An aspartate near the end of a helix, surrounded by antibody loops, marks the centre of this site on a TfoX N-terminal domain-containing protein from Micrococcaceae. Around it lies a mostly helical surface of other aspartates, leucines and alanines. The binder is an antibody Fv. Every statement about binding here comes from a prediction on a computed structure, not from a measurement.

Target sequence: MDLDGGPAVGHDAAMEKRESSAAAVAAFEDLGTDLLDAGVVTGQMFGARSLLLDKKAIACLNGDTVAFKLGRDNPGHERALALPGAVLFDPSGMGRPFKDWVEVPLAAAGEWPALADAALANARQ

Starting binder: VH: EVQLVQSGAEVKKPGSSVKVSCKASGGTFSRNAISWVRQAPGQGLEWMGGILPIYDYTNYAQKFQGRVTITADESTSTAYMELSSLRSEDTAVYYCARRVIGSSYYPESWGQGTLVTVSS VL: NFMLTQPHSVSESPGKTVTISCTRSSGSIGSYTVYWYQQRPGSAPTTVIYRGSNRPSGVPDRFSGSIDSSSNSASLTISGLKTEDEADYYCQSIESPTADRVFGGGTKLTVL

Modelled complex:
């Protein structure tokens, strides 16, 4: 299945929920604050803390990972997938990942600021 | 240390426009988020809008949509706020404030303020 | 937009503690969007709290911020009051999805 832009929207969409650590929440909220003056707000998408631009998620926090909407054809997407522990975002857990989204774990949170910038750039294309 | 220096006080007639400047020294100007906040005499703070040049992003408070224009000139490290169709209610001190994205999560510098008086 | 309601004034003696409330009229008050500003007479504002409870460098630890989600409010607490704390204090929160900033009406703190 070729998913093309974001988390599934609608009544049947399910994200496998994992509790986020205090460290992951703090680091995620730092991303939102850094981009606040670029029109990004924090909010909820699919029951998860999210960064939104124009009501659309560009990043979501799930457990101790952040999924960034990088766009499958952008160089930042390829670089993100090369990071330790990075995988395509698969919110259902059923092997049907969102190809435009890359999950990056808290262990690589030093990369999160640059990935948030790349997600914002992708959204503005 | 960054300073924000604003243009001097202005006296304007109703119906005219005013353009206030805010020069930022230091750092990379494109990463400066410049916000504009005004304060009428004896009143509270009111956010007008802001600009962030690196993302070519401008946001205006709904109340001022259509009357305010915020711009930046990277070559002079200067942001501008222009308010048109002035009324007596626009008499206020106008402040700029700066946050450097990637360095801080809050406005760390404020300009000295520019008094704009609108009177007949 | 929503409104932020603050008491018009508060007063307290040096060395004591004061708390200034900031109540949001609609939508949840999210701690990560709450800022507090201090404005001394004749001066520009300065940030004393960001993201609900964080202090900028140089702000004394006697300034603290908190969120009470049950009352949909934020609070600025200043302990060990000093005469230099006499100022106007403004809370700010952010409208979603517009990202508009909304200020409270301000609180005049008098230190007697």
């Amino acid at each position: 299945m070729d998913l093309d832009g974001g988390p599934a929207v609608g009544h049947d969409a399910a994200m496998e929920k994992r509790e986020s650590s205090a460290a992951a929440v703090a680091a995620f909220e730092d991303l939102g604050t850094d981009l606040l003056d670029a029109g990004v707000v924090t909010g909820q998408m699919f029951g998860a803390r999210s960064l939104l631009l124009d009501k659309k998620a560009i990043a979501c926090l799930n457990g101790d990972t952040v999924a960034f909407k990088l766009g499958r054809d952008n160089p930042g997407h390829e670089r993100a997938l090369a990071l330790p522990g990075a995988v395509l975002f698969d919110p259902s857990g059923m092997g049907r990942p969102f190809k435009d989204w890359v999950e990056v774990p808290l262990a690589a949170a030093g990369e999160w600021p640059a990935l948030a910038d790349a997600a914002l750039a992708n959204a503005r294309q | 240390e960054v300073q924000l220096v604003q243009s001097g006080a202005e006296v304007k007639k109703p119906g005219s426009s005013v353009k206030v400047s805010c020069k930022a020294s230091g750092g990379t100007f494109s990463r400066n988020a410049i916000s504009w906040v005004r304060q009428a005499p004896g009143q509270g703070l009111e956010w007008m809008g802001g600009i962030l040049p690196i993302y070519d992003y401008t946001n205006y408070a709904q109340k001022f949509q259509g009357r305010v224009t915020i711009t930046a000139d990277e070559s002079t490290s200067t942001a501008y706020m222009e308010l048109s169709s002035l009324r007596s209610e626009d008499t206020a001190v106008y402040y700029c404030a700066r946050r450097v994205i990637g360095s801080s999560y809050y406005p760390e510098s404020w300009g000295q303020g520019t008094l704009v008086t609108v009177s007949s | 937009n929503f409104m932020l309601t603050q008491p018009h004034s508060v007063s307290e003696s040096p060395g004591k503690t004061v708390t200034i409330s900031c109540t949001r009229s609609s939508g949840s008050i999210g701690s990560y969007t709450v800022y507090w500003y201090q404005q001394r007479p004749g001066s520009a504002p300065t940030t004393v709290i960001y993201r609900g409870s964080n202090r900028p460098s140089g702000v004394p630890d006697r300034f603290s911020g908190s969120i009470d989600s049950s009352s949909n409010s934020a609070s600025l607490t200043i302990s060990g009051l000093k005469t230099e704390d006499e100022a106007d204090y403004y809370c700010q929160s952010i409208e979603s999805p517009t990202a508009d900033r909304v200020f409270g009406g301000g609180t005049k703190l008098t230190v007697l």

Binder residues carry H: for the heavy chain or L: for the light chain, and target residues have no prefix. Numbering is sequential along each chain rather than by an antibody scheme. The central aspartate is Asp37, which starts out in salt bridges with H:Arg99 and L:Arg101. Each step mutates the reference, meaning the best design so far, and is compared with it.

Step 1 is H:Y57F in CDR-H2, where the tyrosine lies against Asp37, Ala38 and Gly39. With this mutation, the binder is predicted to end up binding about as well as before. Phenylalanine covers the same residues, which suggests that the ring matters more here than the hydroxyl. The starting design remains the reference.

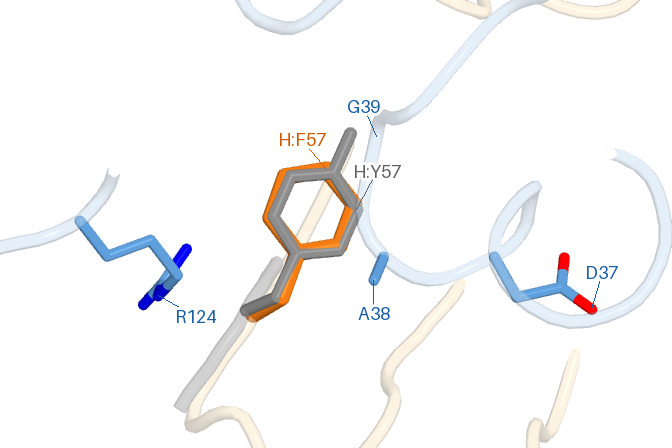
H:Y57F, with the old side chain in gray, the new one in orange, and target residues Asp37, Ala38, Gly39 and Arg124 in blue. Each close-up shows one of several predicted models, with close polar atoms joined by dashes; the text counts only contacts that most of the models share.

Step 2 is L:Y35R in CDR-L1, where the tyrosine only grazes Thr33 and Leu36. Assuming the binder acquires it, the complex is expected to be far less stable. The variant cannot be placed reliably on the target, so its contacts are unknown. A charge may be poorly tolerated beside Leu36, or the ring may support the neighbouring loops. The tyrosine stays.

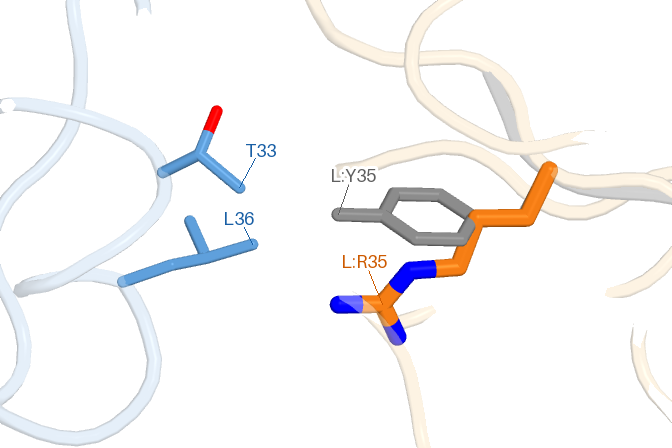
L:Y35R laid onto the reference pose, near Thr33 and Leu36.

Step 3 is H:I101F in CDR-H3, where the isoleucine makes marginal contact with Asp34. The predicted effect on the binder's hold is a tightening. The phenylalanine reaches Leu35, Ala38 and Leu120, probably burying a nonpolar patch that the shorter side chain leaves open. Elsewhere, L:Arg51 gains a salt bridge to Asp34, while H:Tyr55 trades Leu35 for Arg124 and loses its hydrogen bond to Asp117. This variant becomes the reference.

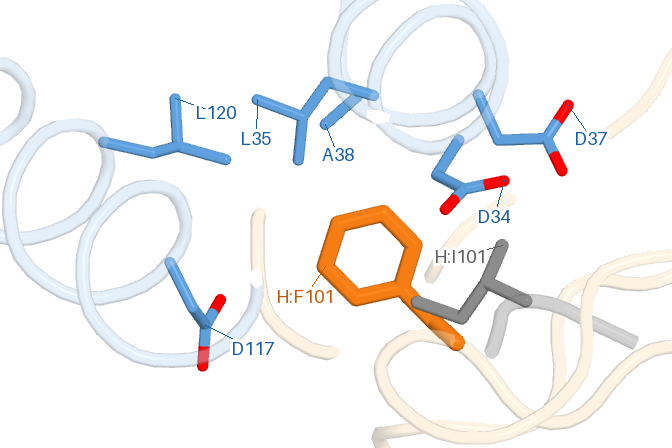
H:I101F with Asp34, Leu35, Asp37, Ala38, Asp117 and Leu120.

Step 4 is H:F101N, replacing the ring that now rests on Leu35, Ala38 and Leu120. The binder with this mutation is predicted to underperform the reference by a wide margin. No dependable bound arrangement emerges, but a small polar amide is presumably a poor cover for those nonpolar side chains. Phenylalanine is kept.

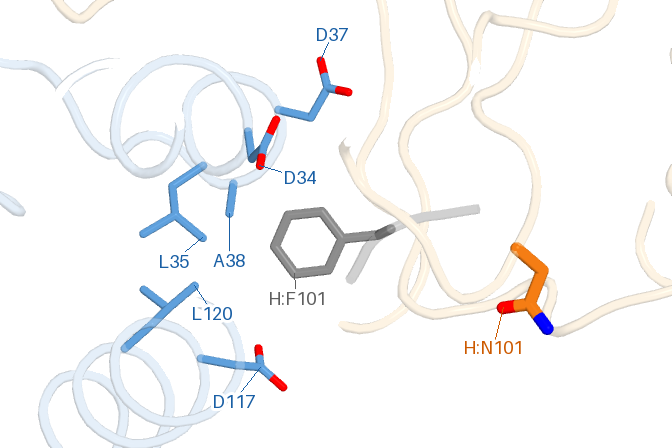
H:F101N laid onto the reference pose, with target residues including Leu35, Ala38 and Leu120.

Step 5 is L:R51N in CDR-L2, where the arginine lies along Asp30 and forms salt bridges with it and Asp34. Set against the reference, the variant is modelled as a weaker binder. Asparagine only brushes Glu29, Asp30 and Thr33. H:Arg99 engages Asp34 more closely, but that apparently does not make up for losing a long, positive side chain. The mutation is dropped.

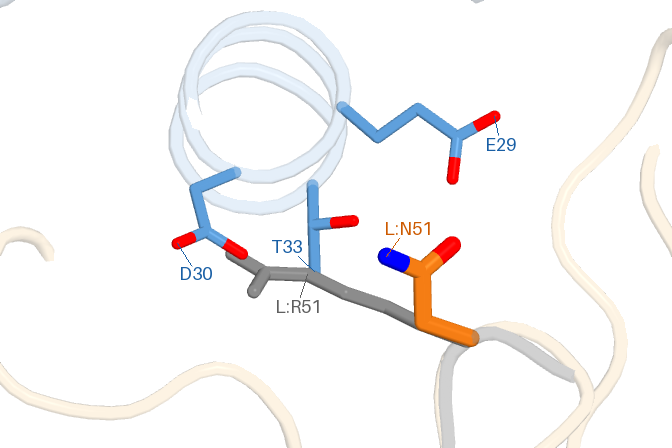
L:R51N near Glu29, Asp30 and Thr33, with the reference binder laid onto the variant's pose.

Step 6 is H:Y105Q in CDR-H3, where the tyrosine sits against Asp34. As for this mutation, predicted binding ends up about where it was. Glutamine keeps only a faint contact with Asp34, and H:Arg99 settles against that aspartate. Either the ring contributes little or the arginine compensates. The reference is unchanged.

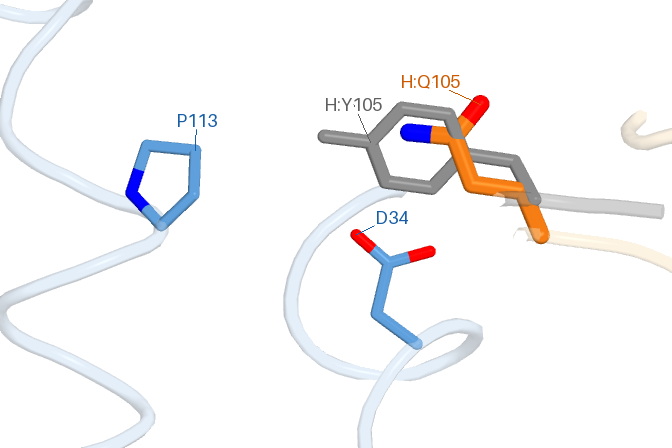
H:Y105Q with Asp34 and Pro113.

Step 7 is H:G102L in CDR-H3, where the glycine has no consistent contact with the target. Once the binder acquires it, the complex is predicted to be more stable. Leucine fits against Leu35, Pro113 and Asp117, and H:Tyr55 regains its hydrogen bond to Asp117. The added side chain likely extends the nonpolar contact begun by H:Phe101, and the restored bond may also help. The reference now carries H:I101F + H:G102L.

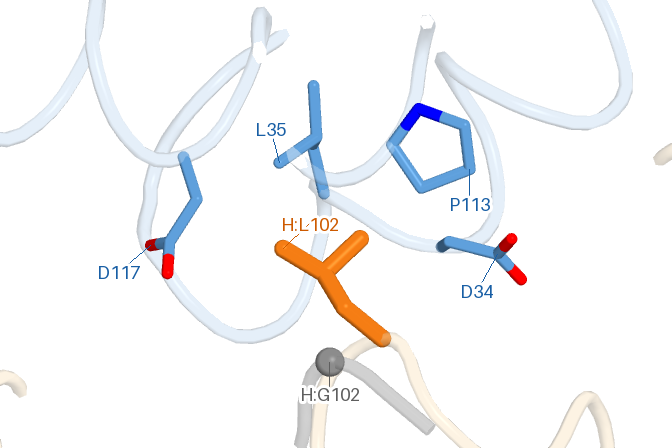
H:G102L with Asp34, Leu35, Pro113 and Asp117.

Step 8 is L:P97S in CDR-L3, where the proline just reaches Val41. The computed hold on the target is neither tighter nor looser. Serine makes no lasting contact, so this position seems peripheral, with little to gain or lose from the exchange. The reference keeps proline.

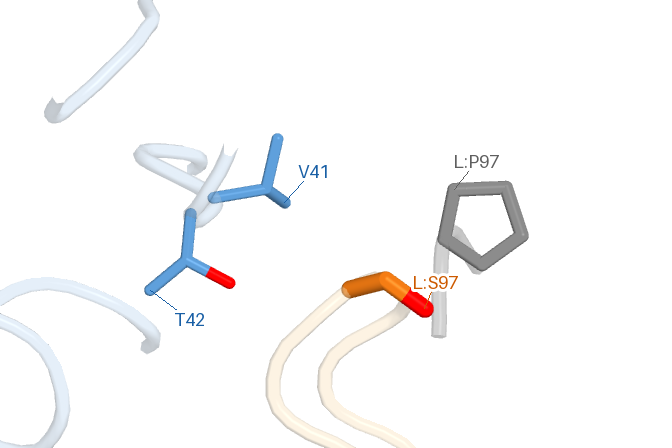
L:P97S with Val41 and Thr42.

Step 9 is L:R51P, at the CDR-L2 arginine that pairs with Asp30 and Asp34. The binder with proline here is expected to underperform the reference. Proline touches Thr33 and H:Tyr105 picks up Asp30, but the salt bridges from this position are gone. Since asparagine also falls short, the missing charge and reach are a simpler explanation than anything peculiar to proline. Arginine is retained.

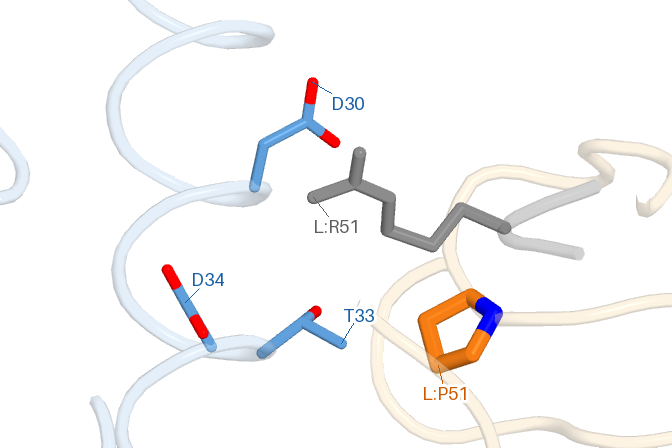
L:R51P with Asp30, Thr33 and Asp34.

Step 10 is H:Y55F in CDR-H2, where the tyrosine hydrogen-bonds to Asp117 and leans on Leu120 and Arg124. Compared with the reference, this variant is predicted to be a far weaker binder. The ring still meets Leu120 and Arg124 and adds Ala38, but the hydrogen bond is lost. That points to the hydroxyl as important in this reference, although the same substitution makes little difference at H:Tyr57. The mutation is not carried forward.

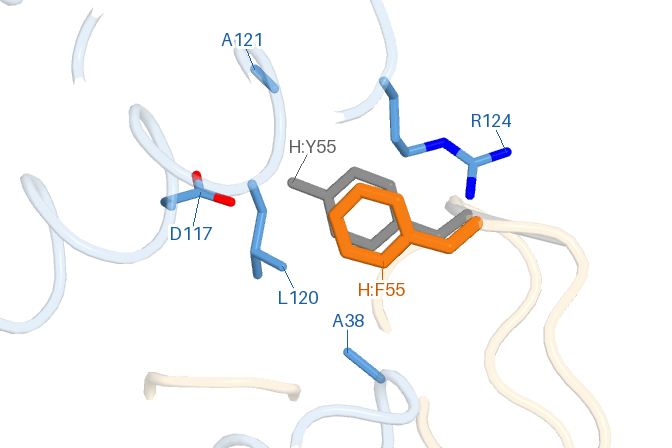
H:Y55F with Ala38, Asp117, Leu120, Ala121 and Arg124.

Step 11 is H:Y55D, at the same tyrosine between Asp117, Leu120 and Arg124. With aspartate there, the binder ends up binding far worse in the prediction. The new side chain forms a salt bridge with Arg124 but gives up both Leu120 and the bond to Asp117. An ion pair evidently cannot replace these, and the nearby Asp117 may repel the added charge. Tyrosine again stays.

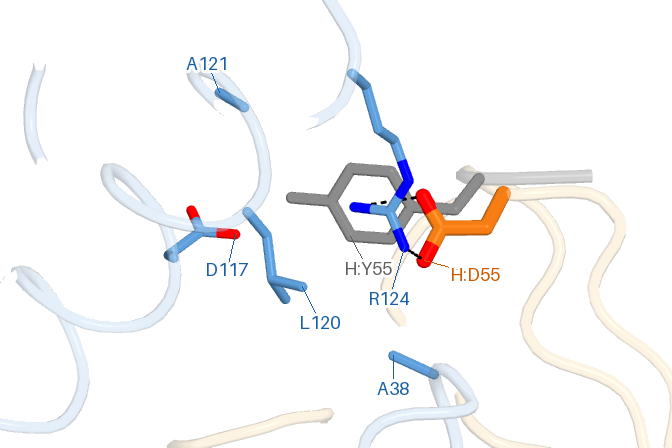
H:Y55D with Ala38, Asp117, Leu120, Ala121 and Arg124.

Step 12 is L:Y32R in CDR-L1, where the tyrosine contacts Glu29 and its backbone hydrogen-bonds to Thr33. Assuming the binder takes this mutation, the modelled complex is more stable. Arginine instead lies along Ala26 and Asp30 and forms a salt bridge with Asp30, while H:Arg99 gains one with Asp34. Better charge pairing along this acidic helix is the likely reason. The mutation joins the reference.

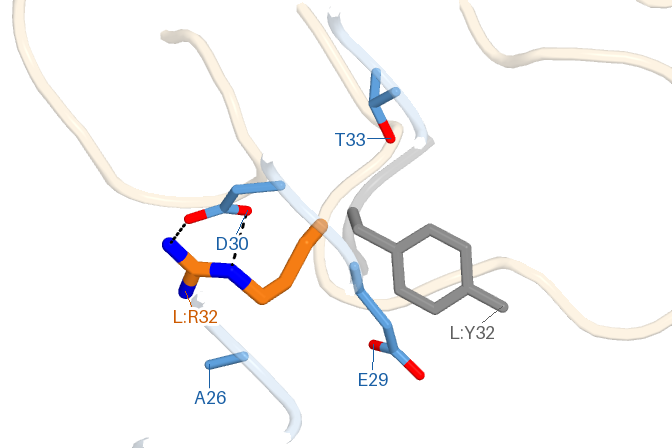
L:Y32R with Ala26, Glu29, Asp30 and Thr33.

Step 13 is H:S104D in CDR-H3, where the serine has no persistent target contact. The predicted effect is a looser hold. Aspartate finds no regular partner either, and the binder sits differently on the target. Direct contacts do not explain the result, though repulsion from the acidic surface is plausible. Serine is kept.

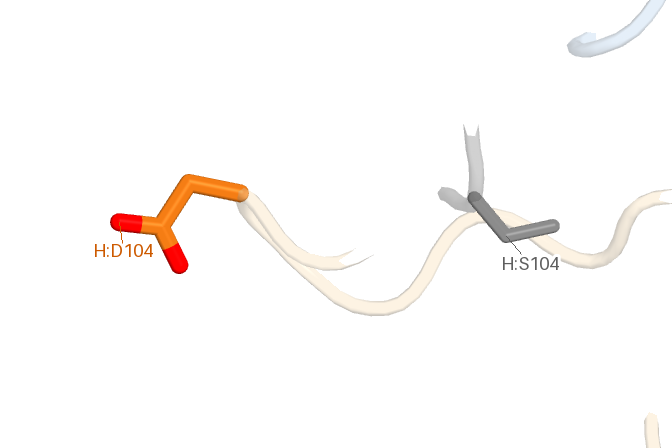
H:S104D, with the reference binder laid onto the variant's pose and no target residue close enough to draw.

Step 14 is H:F101G, at the CDR-H3 ring that now touches Leu35, Asp37, Ala38 and Leu120. The binder with glycine here is computed to fall far behind the reference. The position loses its steady contact with the target, and the binding pose changes. Together with isoleucine and asparagine, this suggests that the patch needs a side chain both large and nonpolar. The reference stands.

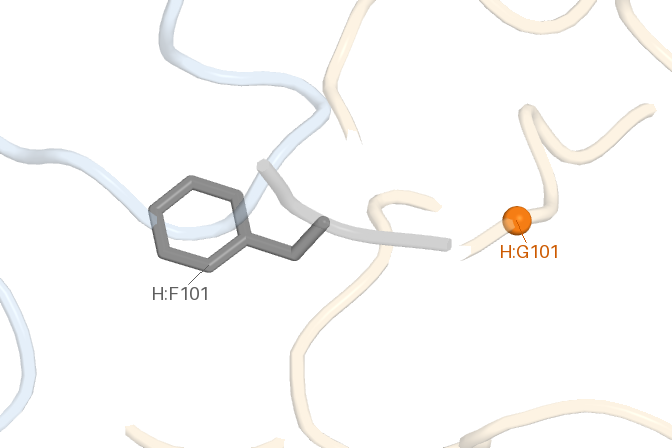
H:F101G, with the reference binder laid onto the variant's pose and no target residue within drawing range.

Step 15 is L:R101S in CDR-L3, where the arginine forms a salt bridge with Asp37. Set against the reference, the variant is a far weaker binder in the prediction. Its placement on the target is too uncertain for contacts to be read. Serine is short and neutral, so it probably leaves the enclosed Asp37 with too little countercharge. The arginine remains.

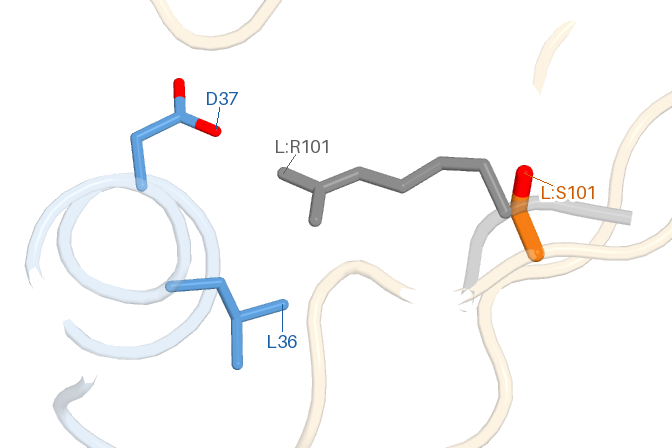
L:R101S laid onto the reference pose, near Leu36 and Asp37.

The best design overall is H:I101F + H:G102L + L:Y32R, which is predicted to bind far better than the start and has a confidently modelled interface.

Final binder: VH: EVQLVQSGAEVKKPGSSVKVSCKASGGTFSRNAISWVRQAPGQGLEWMGGILPIYDYTNYAQKFQGRVTITADESTSTAYMELSSLRSEDTAVYYCARRVFLSSYYPESWGQGTLVTVSS VL: NFMLTQPHSVSESPGKTVTISCTRSSGSIGSRTVYWYQQRPGSAPTTVIYRGSNRPSGVPDRFSGSIDSSSNSASLTISGLKTEDEADYYCQSIESPTADRVFGGGTKLTVL

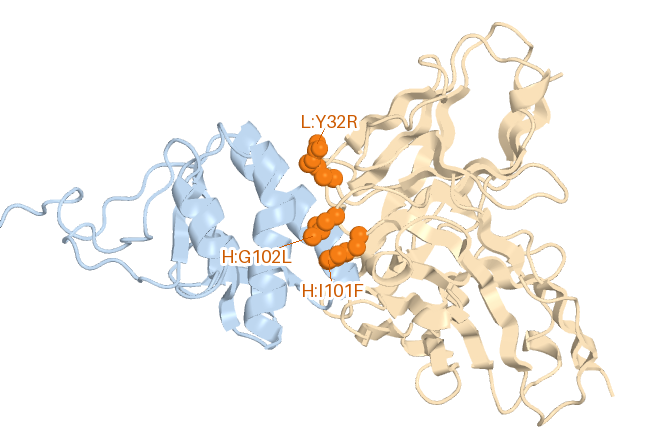
The whole final complex, with the target in pale blue, the binder in pale orange and the side chains that differ from the start as orange spheres.

The predictions favor a binder that meets this target's aspartates with arginines. L:Arg32 and L:Arg51 pair with Asp30, L:Arg51 and H:Arg99 with Asp34, H:Arg99 and L:Arg101 with Asp37, and H:Arg31 with Asp117. Mutations support the value of the light-chain arginines, while the case for the heavy-chain ones rests on modelled contacts alone.

Among these charges, the predictions favor covering the patch around Leu35, Ala38, Pro113 and Leu120 with a large aromatic side chain at H:101 and a nonpolar one such as leucine at H:102. At H:55 they favor tyrosine, which offers a ring to Leu120 and Arg124 and a hydroxyl to Asp117. H:57, H:105 and L:97 each tolerate the one substitution tried.

The changes to avoid, on the same computed evidence, are removing the arginine at L:51 or L:101, putting a small or polar residue at H:101, deleting the hydroxyl at H:55, and adding aspartate at H:55 or H:104. Positive charge also needs a suitable place: arginine is favored at L:32, where it reaches Asp30, but strongly disfavored in place of L:Tyr35, beside Thr33 and Leu36.